The surface that this nanobody covers on ketosteroid isomerase centres on a helix bearing exposed tryptophan and methionine side chains. Beside the helix lie strand residues of both charges, a loop carrying an isoleucine, and an acidic loop.

Target sequence: MSANNKAILEEANAAIAQGNNEGFLSFCADDMEWTFVGDKTLKGKEAVRQWMAMTYIEPPKFRVANLIAEGDFVTALGDITMKDEDGKAADYSYCDIWRFHGGKIVELRAFVIKTEVKDETSSAA

Starting binder: QLQLVESGGGLVQAGGSMRLSCAASRNIRNLIVGWHRQAPGKQRELVAKIWGKRIVYADSVKGRFTISRDNTKNTVYLQMNSLKVEDTAVYYCAAVDLKDPELYWGQGTQVTVSS

Here is the predicted structure of the unmutated complex.
Amino acid sequence: MSANNKAILEEANAAIAQGNNEGFLSFCADDMEWTFVGDKTLKGKEAVRQWMAMTYIEPPKFRVANLIAEGDFVTALGDITMKDEDGKAADYSYCDIWRFHGGKIVELRAFVIKTEVKDETSSAA
Amino acid sequence: QLQLVESGGGLVQAGGSMRLSCAASRNIRNLIVGWHRQAPGKQRELVAKIWGKRIVYADSVKGRFTISRDNTKNTVYLQMNSLKVEDTAVYYCAAVDLKDPELYWGQGTQVTVSS
């Protein structure tokens, strides 16, 4: 059961990476919650759909460094690059804590922290 | 805190045109601003959004609708041409600031396309 949740998350992430938001949402319970820790919670799959539709200008570019599964939880650690309105990229480190029930995603708690952009010329000097 | 006020809705015959406006209570230069619509009994769907120079349209409106922005008036527009009966819906302006993630909604404006 917990091993299956890891595989479900991998498939859900692949859908996001391809820009297939409905594919990701198919793994979500209707009453799922998505919490931006420190900010707010999107309550329900429809709220999540609208958030993704509004905010995803292009498929997110992210890397999963680790997946750690125990019980009903899968924790994903990694990095994501997001562009601002001018196309300028910024890097973030994330910790996403996913909770599953009956093979469906019922909760995401997302911790996303902007990482310092290193100046490569500064490092060489 | 952001307030969004839509205007420009009403009744229009199929094949006609209409322009919606979304006035914001503060500067929109670095916000994602967009239009959604909801027909009776349907899910609210994205119509178009704009962020800086980046624009996205729903497939159902490509080539017929144009989103634009006037930062000096803090206003986003939706020009709707070649209107179809299936475009009938309440149109909502939406905005988000990714630095303080909150999705803001206007109250909506009714667009009715008659045949």

All structures and outcomes here are computed, and none has been confirmed by experiment. Numbering runs sequentially along each chain and follows no antibody scheme. Target residues are always labelled as such, and all others belong to the binder. Each design is made from the best one so far, called the baseline, and compared with it.

## Design 1: W51->R

In CDR2, the binder's W51 rests against target I57, K83, D84 and E85. With W51->R, this binder is predicted to hold the target far more loosely. No reliable bound arrangement emerges. Arginine might seem suited to the acidic residues nearby, but it probably cannot replace the broad face of an aromatic ring.

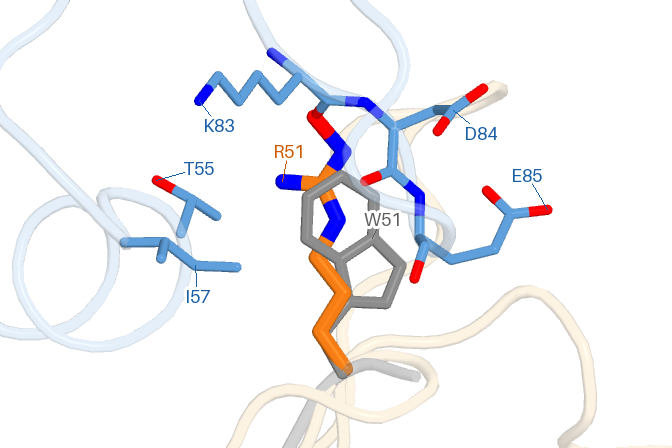
W51->R beside target I57, K83, D84 and E85, with the old side chain gray, the new one orange and the target's residues blue. These views use one predicted model apiece and draw its polar contacts as dashes; the text counts only contacts that most of the models share.

## Design 2: A94->L

A94 in CDR3 lies against target M54. Swapping in A94->L is expected to leave an about equally good binder, and alanine stays. Leucine still meets target M54, while L103 loses that contact and a few others form elsewhere. The extra bulk seems to redistribute the packing without improving it.

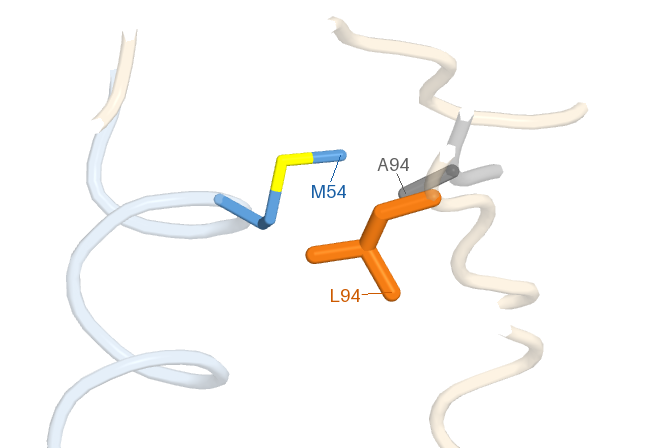
A94->L beside target M54.

## Design 3: L103->W

L103 in CDR3 touches target W51 and M54 on the helix. With L103->W, the binder is expected to bind about as tightly, so the baseline stands. Tryptophan keeps both contacts and reaches target Q50, but A94 parts from target M54. There appears to be room for a large ring, though little to gain from it.

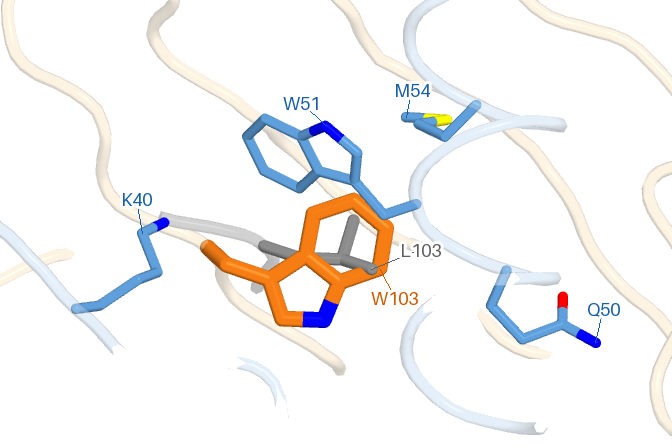
L103->W with target K40, Q50, W51 and M54.

## Design 4: W51->V

Here a small branched side chain replaces the binder tryptophan that spans target I57 and K83 to E85. W51->V, compared with the baseline, is predicted to reduce affinity greatly. The binder cannot be placed with any certainty. Hydrophobicity alone seems insufficient, probably because valine is too short to cover this patch.

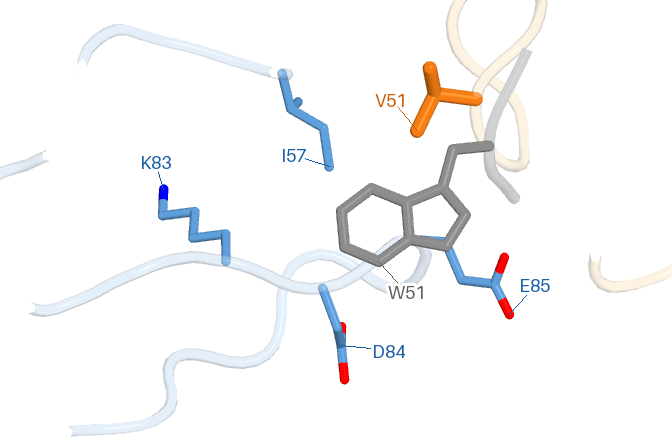
W51->V with target I57, K83, D84 and E85.

## Design 5: G34->E

G34 in CDR1 only grazes target M54. For predicted binding, G34->E is very harmful. There is no dependable complex to inspect, but glutamate would plausibly crowd the methionine and bury a charge against a nonpolar surface.

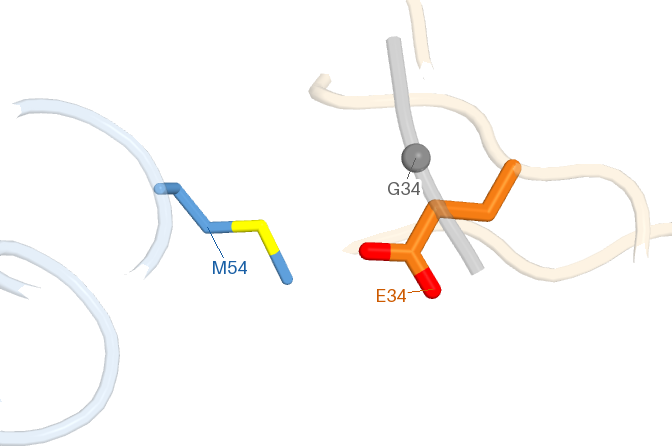
G34->E beside target M54.

## Design 6: G52->E

G52 in CDR2 is just within reach of target E85. Under G52->E, predicted affinity falls steeply. The binding geometry becomes uncertain. Repulsion from the acidic loop is one likely cause, and CDR2 may also need the backbone freedom of glycine.

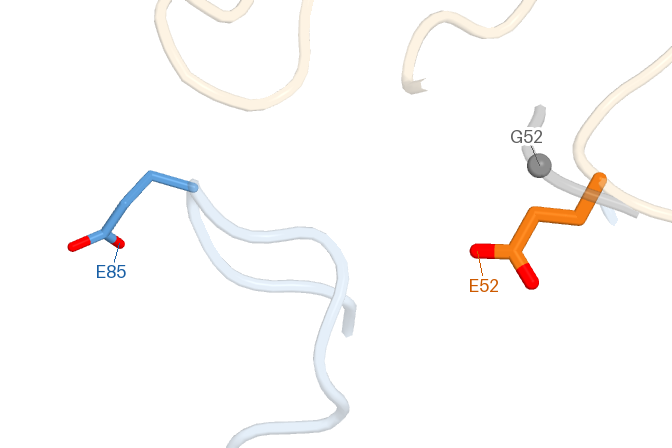
G52->E beside target E85.

## Design 7: G34->L

This edit puts a nonpolar side chain on the glycine at the edge of target M54. Carrying G34->L, the binder is modelled as binding far more loosely. Again it finds no well-defined position. Since leucine and glutamate fare alike, lack of space explains this site better than charge does.

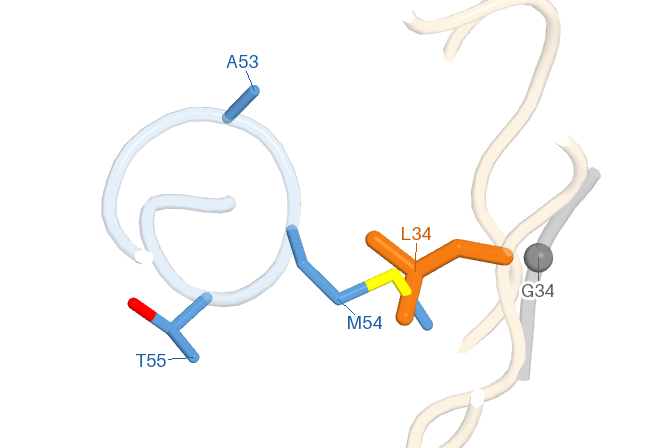
G34->L, laid onto the baseline's pose, with target A53, M54 and T55.

## Design 8: K49->H

K49 in CDR2 donates hydrogen bonds to the backbone of target A53, M54 and Y56, and lies along target M54 and I57. Swapping in K49->H is predicted to leave a much weaker binder. No trustworthy complex results. Lysine's flexible chain and charged tip suit the carbonyls exposed at the end of a helix, and a shorter, rigid ring may fit that space poorly.

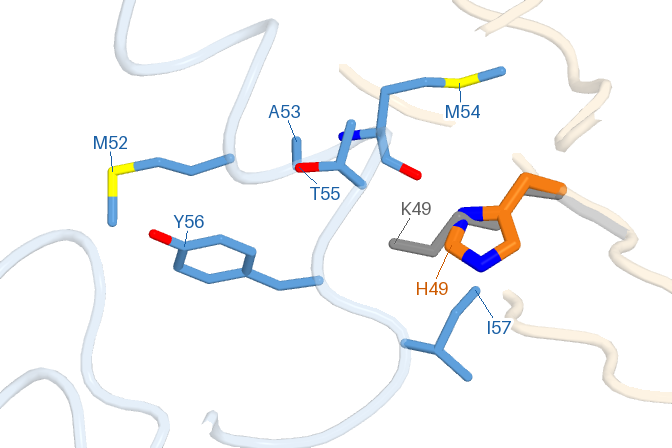
K49->H, laid onto the baseline's pose, with target M52 through I57.

## Design 9: D100->I

D100 in CDR3 sits close to target D39, which is also negatively charged. With D100->I, the binder is expected to bind more tightly, and this design becomes the baseline. Isoleucine hardly contacts target D39, so the benefit probably comes from removing repulsion more than from new packing.

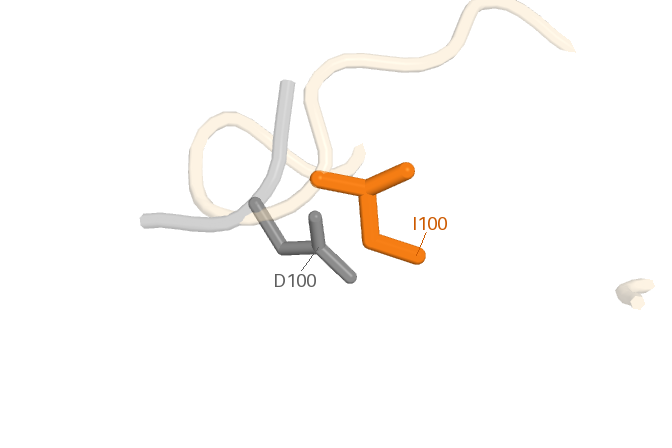
D100->I, with no target residue close enough to be drawn.

## Design 10: V33->L + W51->Y

V33 in CDR1 skims target M54, while the binder's W51 covers target I57 and K83 to E85. V33->L + W51->Y is predicted to enhance affinity over the baseline, and both edits are carried forward.

L33 remains marginal to the interface. Y51 keeps contact with target I57, D84 and E85 and adds a hydrogen bond to the backbone of target E85. That glutamate also gains salt bridges with R29 and R69 and a hydrogen bond from the N30 backbone, while K49 loses its bond to the backbone of target M54. A ring with a polar tip may settle better against the acidic loop, although the two edits' contributions cannot be separated.

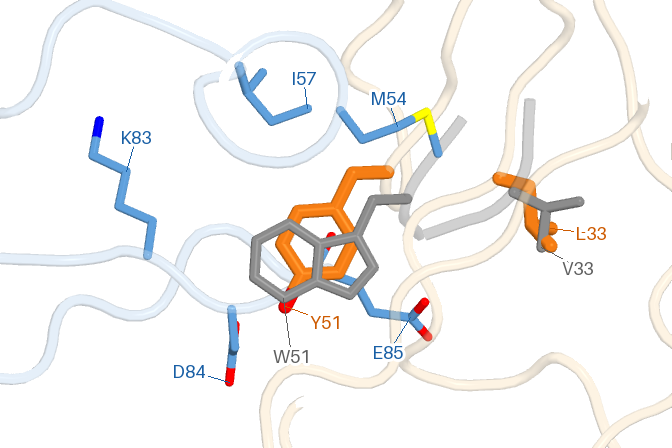
V33->L + W51->Y with target M54, I57, K83, D84 and E85.

## Design 11: K49->M + L103->Y

K49 now bonds to the backbone of target A53 and Y56, and L103 rests on target Q50 and W51. For modelled binding, K49->M + L103->Y is very harmful. Methionine preserves lysine's contacts with target M54 and I57 but lacks its hydrogen bonds. Y103 meets target W51 and M54, H36 loses a hydrogen bond to target Q50, and E102 loses its packing against target K40. The lost polar contacts may matter, but either edit could be responsible.

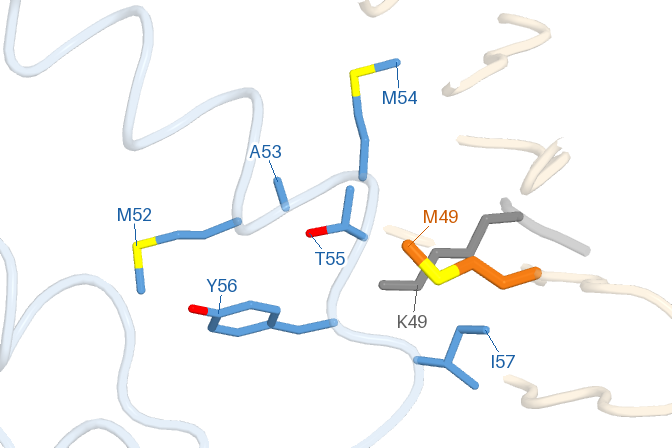
K49->M with target M52 through I57.

## Design 12: K49->I + Y51->K

Both edits fall in CDR2, where K49 engages the end of the target helix and Y51 engages target I57, D84 and E85. Under K49->I + Y51->K, computed affinity drops sharply. The complex is too uncertain for contacts to be read. Loss of the ring at binder position 51 would fit the arginine and valine results, though this pair does not isolate it.

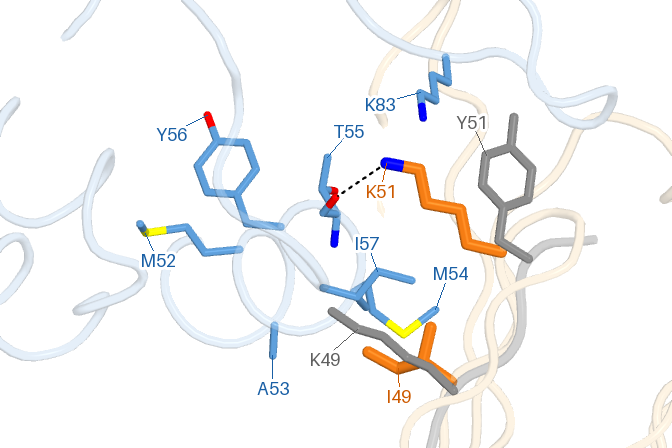
K49->I + Y51->K with target M52 through I57 and K83.

## Design 13: R29->Y + I100->Y

R29 in CDR1 forms salt bridges with target E85 and D86, and I100 only brushes target D39. Given R29->Y + I100->Y, the binder is predicted to bind far more loosely. Y29 touches both acidic loop residues and hydrogen-bonds to target D86, but the salt bridges are gone. Y100 remains peripheral, while V96 and L98 lose contact with target W51. Lost charge pairing, disturbed CDR3 packing or both could account for the result.

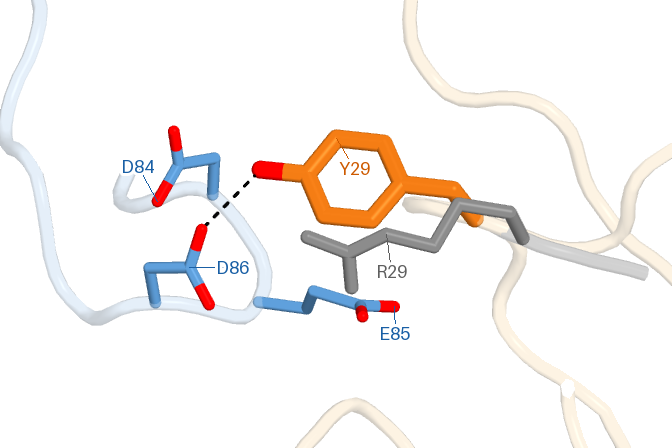
R29->Y with target D84, E85 and D86.

## Design 14: P101->H

P101 in CDR3 nestles against target F36, D39 and W51. Swapping in P101->H is expected to make a stronger binder, and this becomes the baseline. Histidine retains those contacts and adds a hydrogen bond to target D39. Its ring probably suits the aromatic neighbours while offering the carboxylate a donor, which proline lacks.

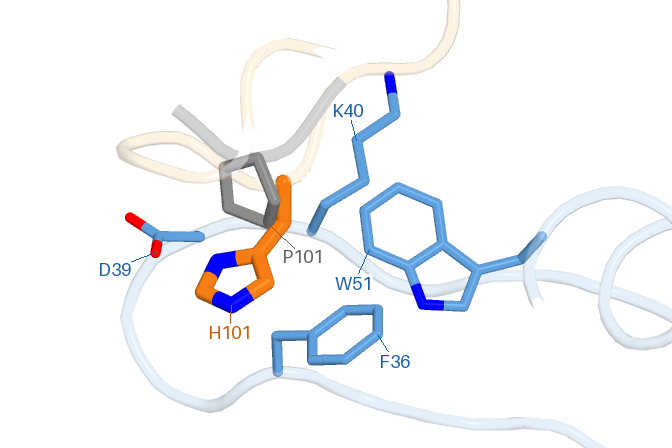
P101->H with target F36, D39, K40 and W51.

## Design 15: R29->K

This edit keeps the positive charge of the arginine paired with target E85 and D86. With R29->K, the binder is expected to bind about as tightly, and arginine is retained. Lysine makes only glancing contact with target E85 and forms neither salt bridge. Those particular pairings therefore seem dispensable, at least while a positive charge stays nearby.

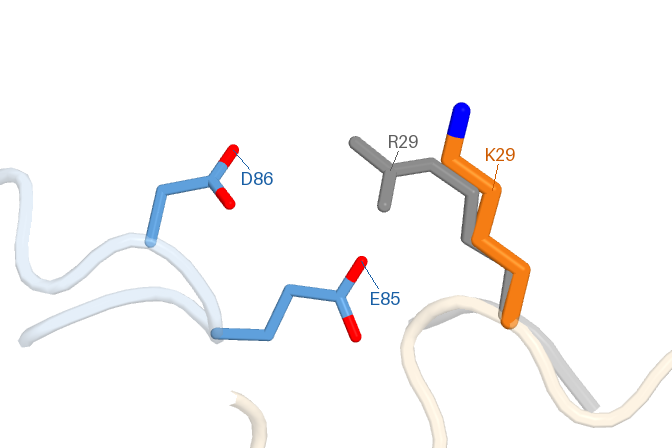
R29->K with target E85 and D86.

## Design 16: N30->K + K49->I

The backbone of N30 in CDR1 hydrogen-bonds to target E85, and K49 bonds to the backbone of target A53 and Y56. N30->K + K49->I is predicted to roughly preserve the baseline's affinity, and neither edit is kept.

K30 lies against target E85 and I49 against target M54 and I57. The old hydrogen bonds disappear, as does the contact between R54 and target I57. The bonds made by K49 thus appear not to be essential. Isoleucine's packing may substitute for them, or the new charge near the acidic loop may offset their loss.

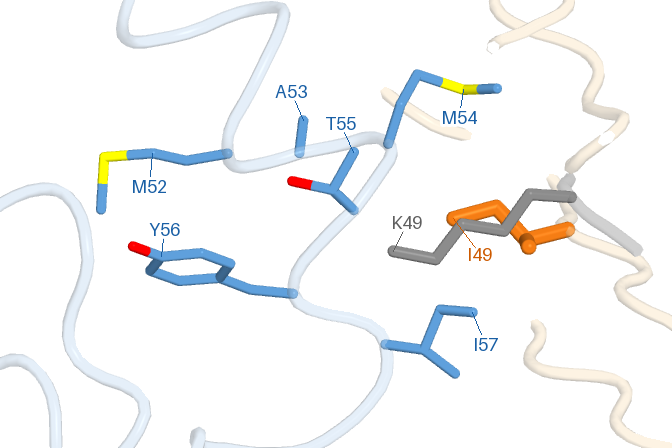
K49->I with target M52 through I57.

## Design 17: L103->V

L103 leans on target Q50 and W51. For predicted binding, L103->V is harmful. Valine touches target W51 and M54, but I32, H36 and K49 all lose contact with that methionine. New contacts from H101 to target K40 and from W105 to target M54 apparently do not compensate. Since tryptophan is tolerated here, the site may need at least leucine's bulk to keep the helix seated.

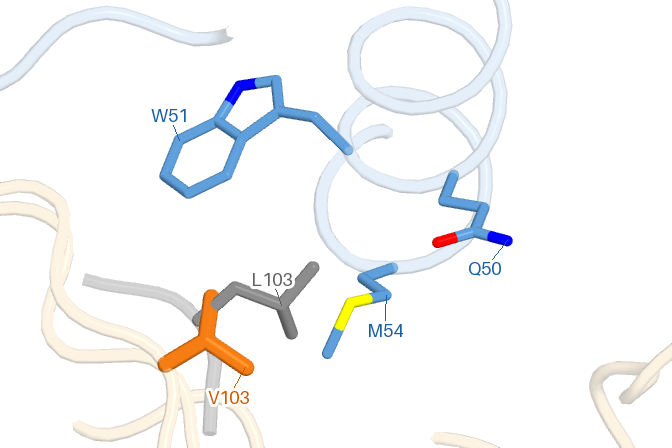
L103->V with target Q50, W51 and M54.

## Design 18: R54->T

R54 in CDR2 lies along target I57 and hydrogen-bonds to the backbone of target K83 and D84. Under R54->T, modelled affinity goes down. Threonine still touches target I57 but makes neither bond, probably because it lacks arginine's reach.

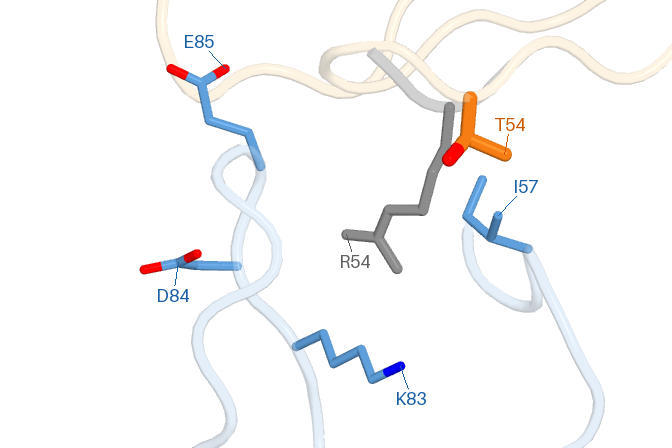
R54->T with target I57, K83, D84 and E85.

## Design 19: I32->Q

I32 in CDR1 fits against target M54 and T55. With I32->Q, this binder is predicted to hold the target far more loosely. Glutamine only skims target M54, T55 and I57. R54 also loses contact with target I57, although L103 gains one with target M54. A flexible polar amide is probably a poor substitute for a branched hydrocarbon on this face of the helix.

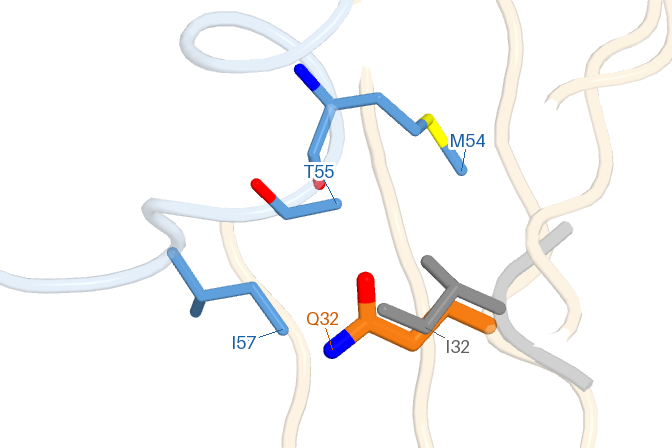
I32->Q with target M54, T55 and I57.

## The best design

Design 14 ranks highest, with predicted binding far better than that of the starting binder. It carries V33->L + W51->Y + D100->I + P101->H.

Its sequence: QLQLVESGGGLVQAGGSMRLSCAASRNIRNLILGWHRQAPGKQRELVAKIYGKRIVYADSVKGRFTISRDNTKNTVYLQMNSLKVEDTAVYYCAAVDLKIHELYWGQGTQVTVSS

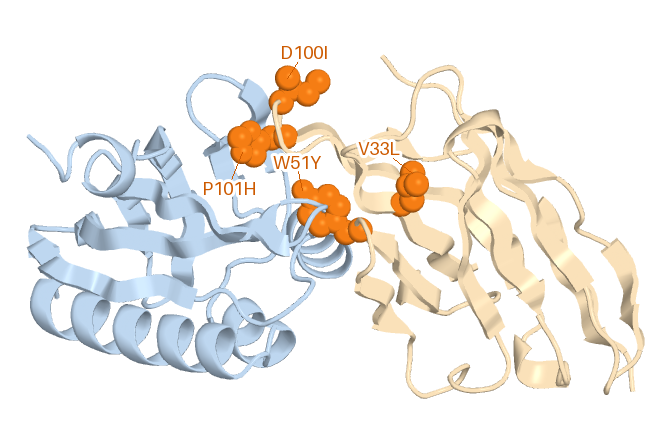
The whole final complex, with the target pale blue, the binder pale orange and the side chains that differ from the start as orange spheres.

## What this target wants from a binder

The predictions favor close, largely nonpolar packing over target W51, M54 and T55, supplied by I32, A94, V96, L98 and L103. Binder position 32 does better with isoleucine than with a polar amide, and position 103 with leucine or tryptophan than with valine. Extra bulk at 94 or 103 brings no clear gain, and position 34 appears to have no room for a sizeable side chain.

Around target I57 and K83 to E85, they favor an aromatic ring at binder position 51, tyrosine alongside L33 in the best design, and a long hydrogen-bond donor at 54. Arginine or lysine serves at 29. Lysine is the best-supported choice at 49, where histidine fares badly and isoleucine holds level only in the design that also carries K30.

Near target D39, they favor an uncharged residue such as isoleucine at binder position 100 and a ring that can donate a hydrogen bond, such as histidine, at 101. The changes to avoid are acidic side chains facing the target's acids, as at 52 and 100, bulk in place of G34, and loss of the ring at binder position 51.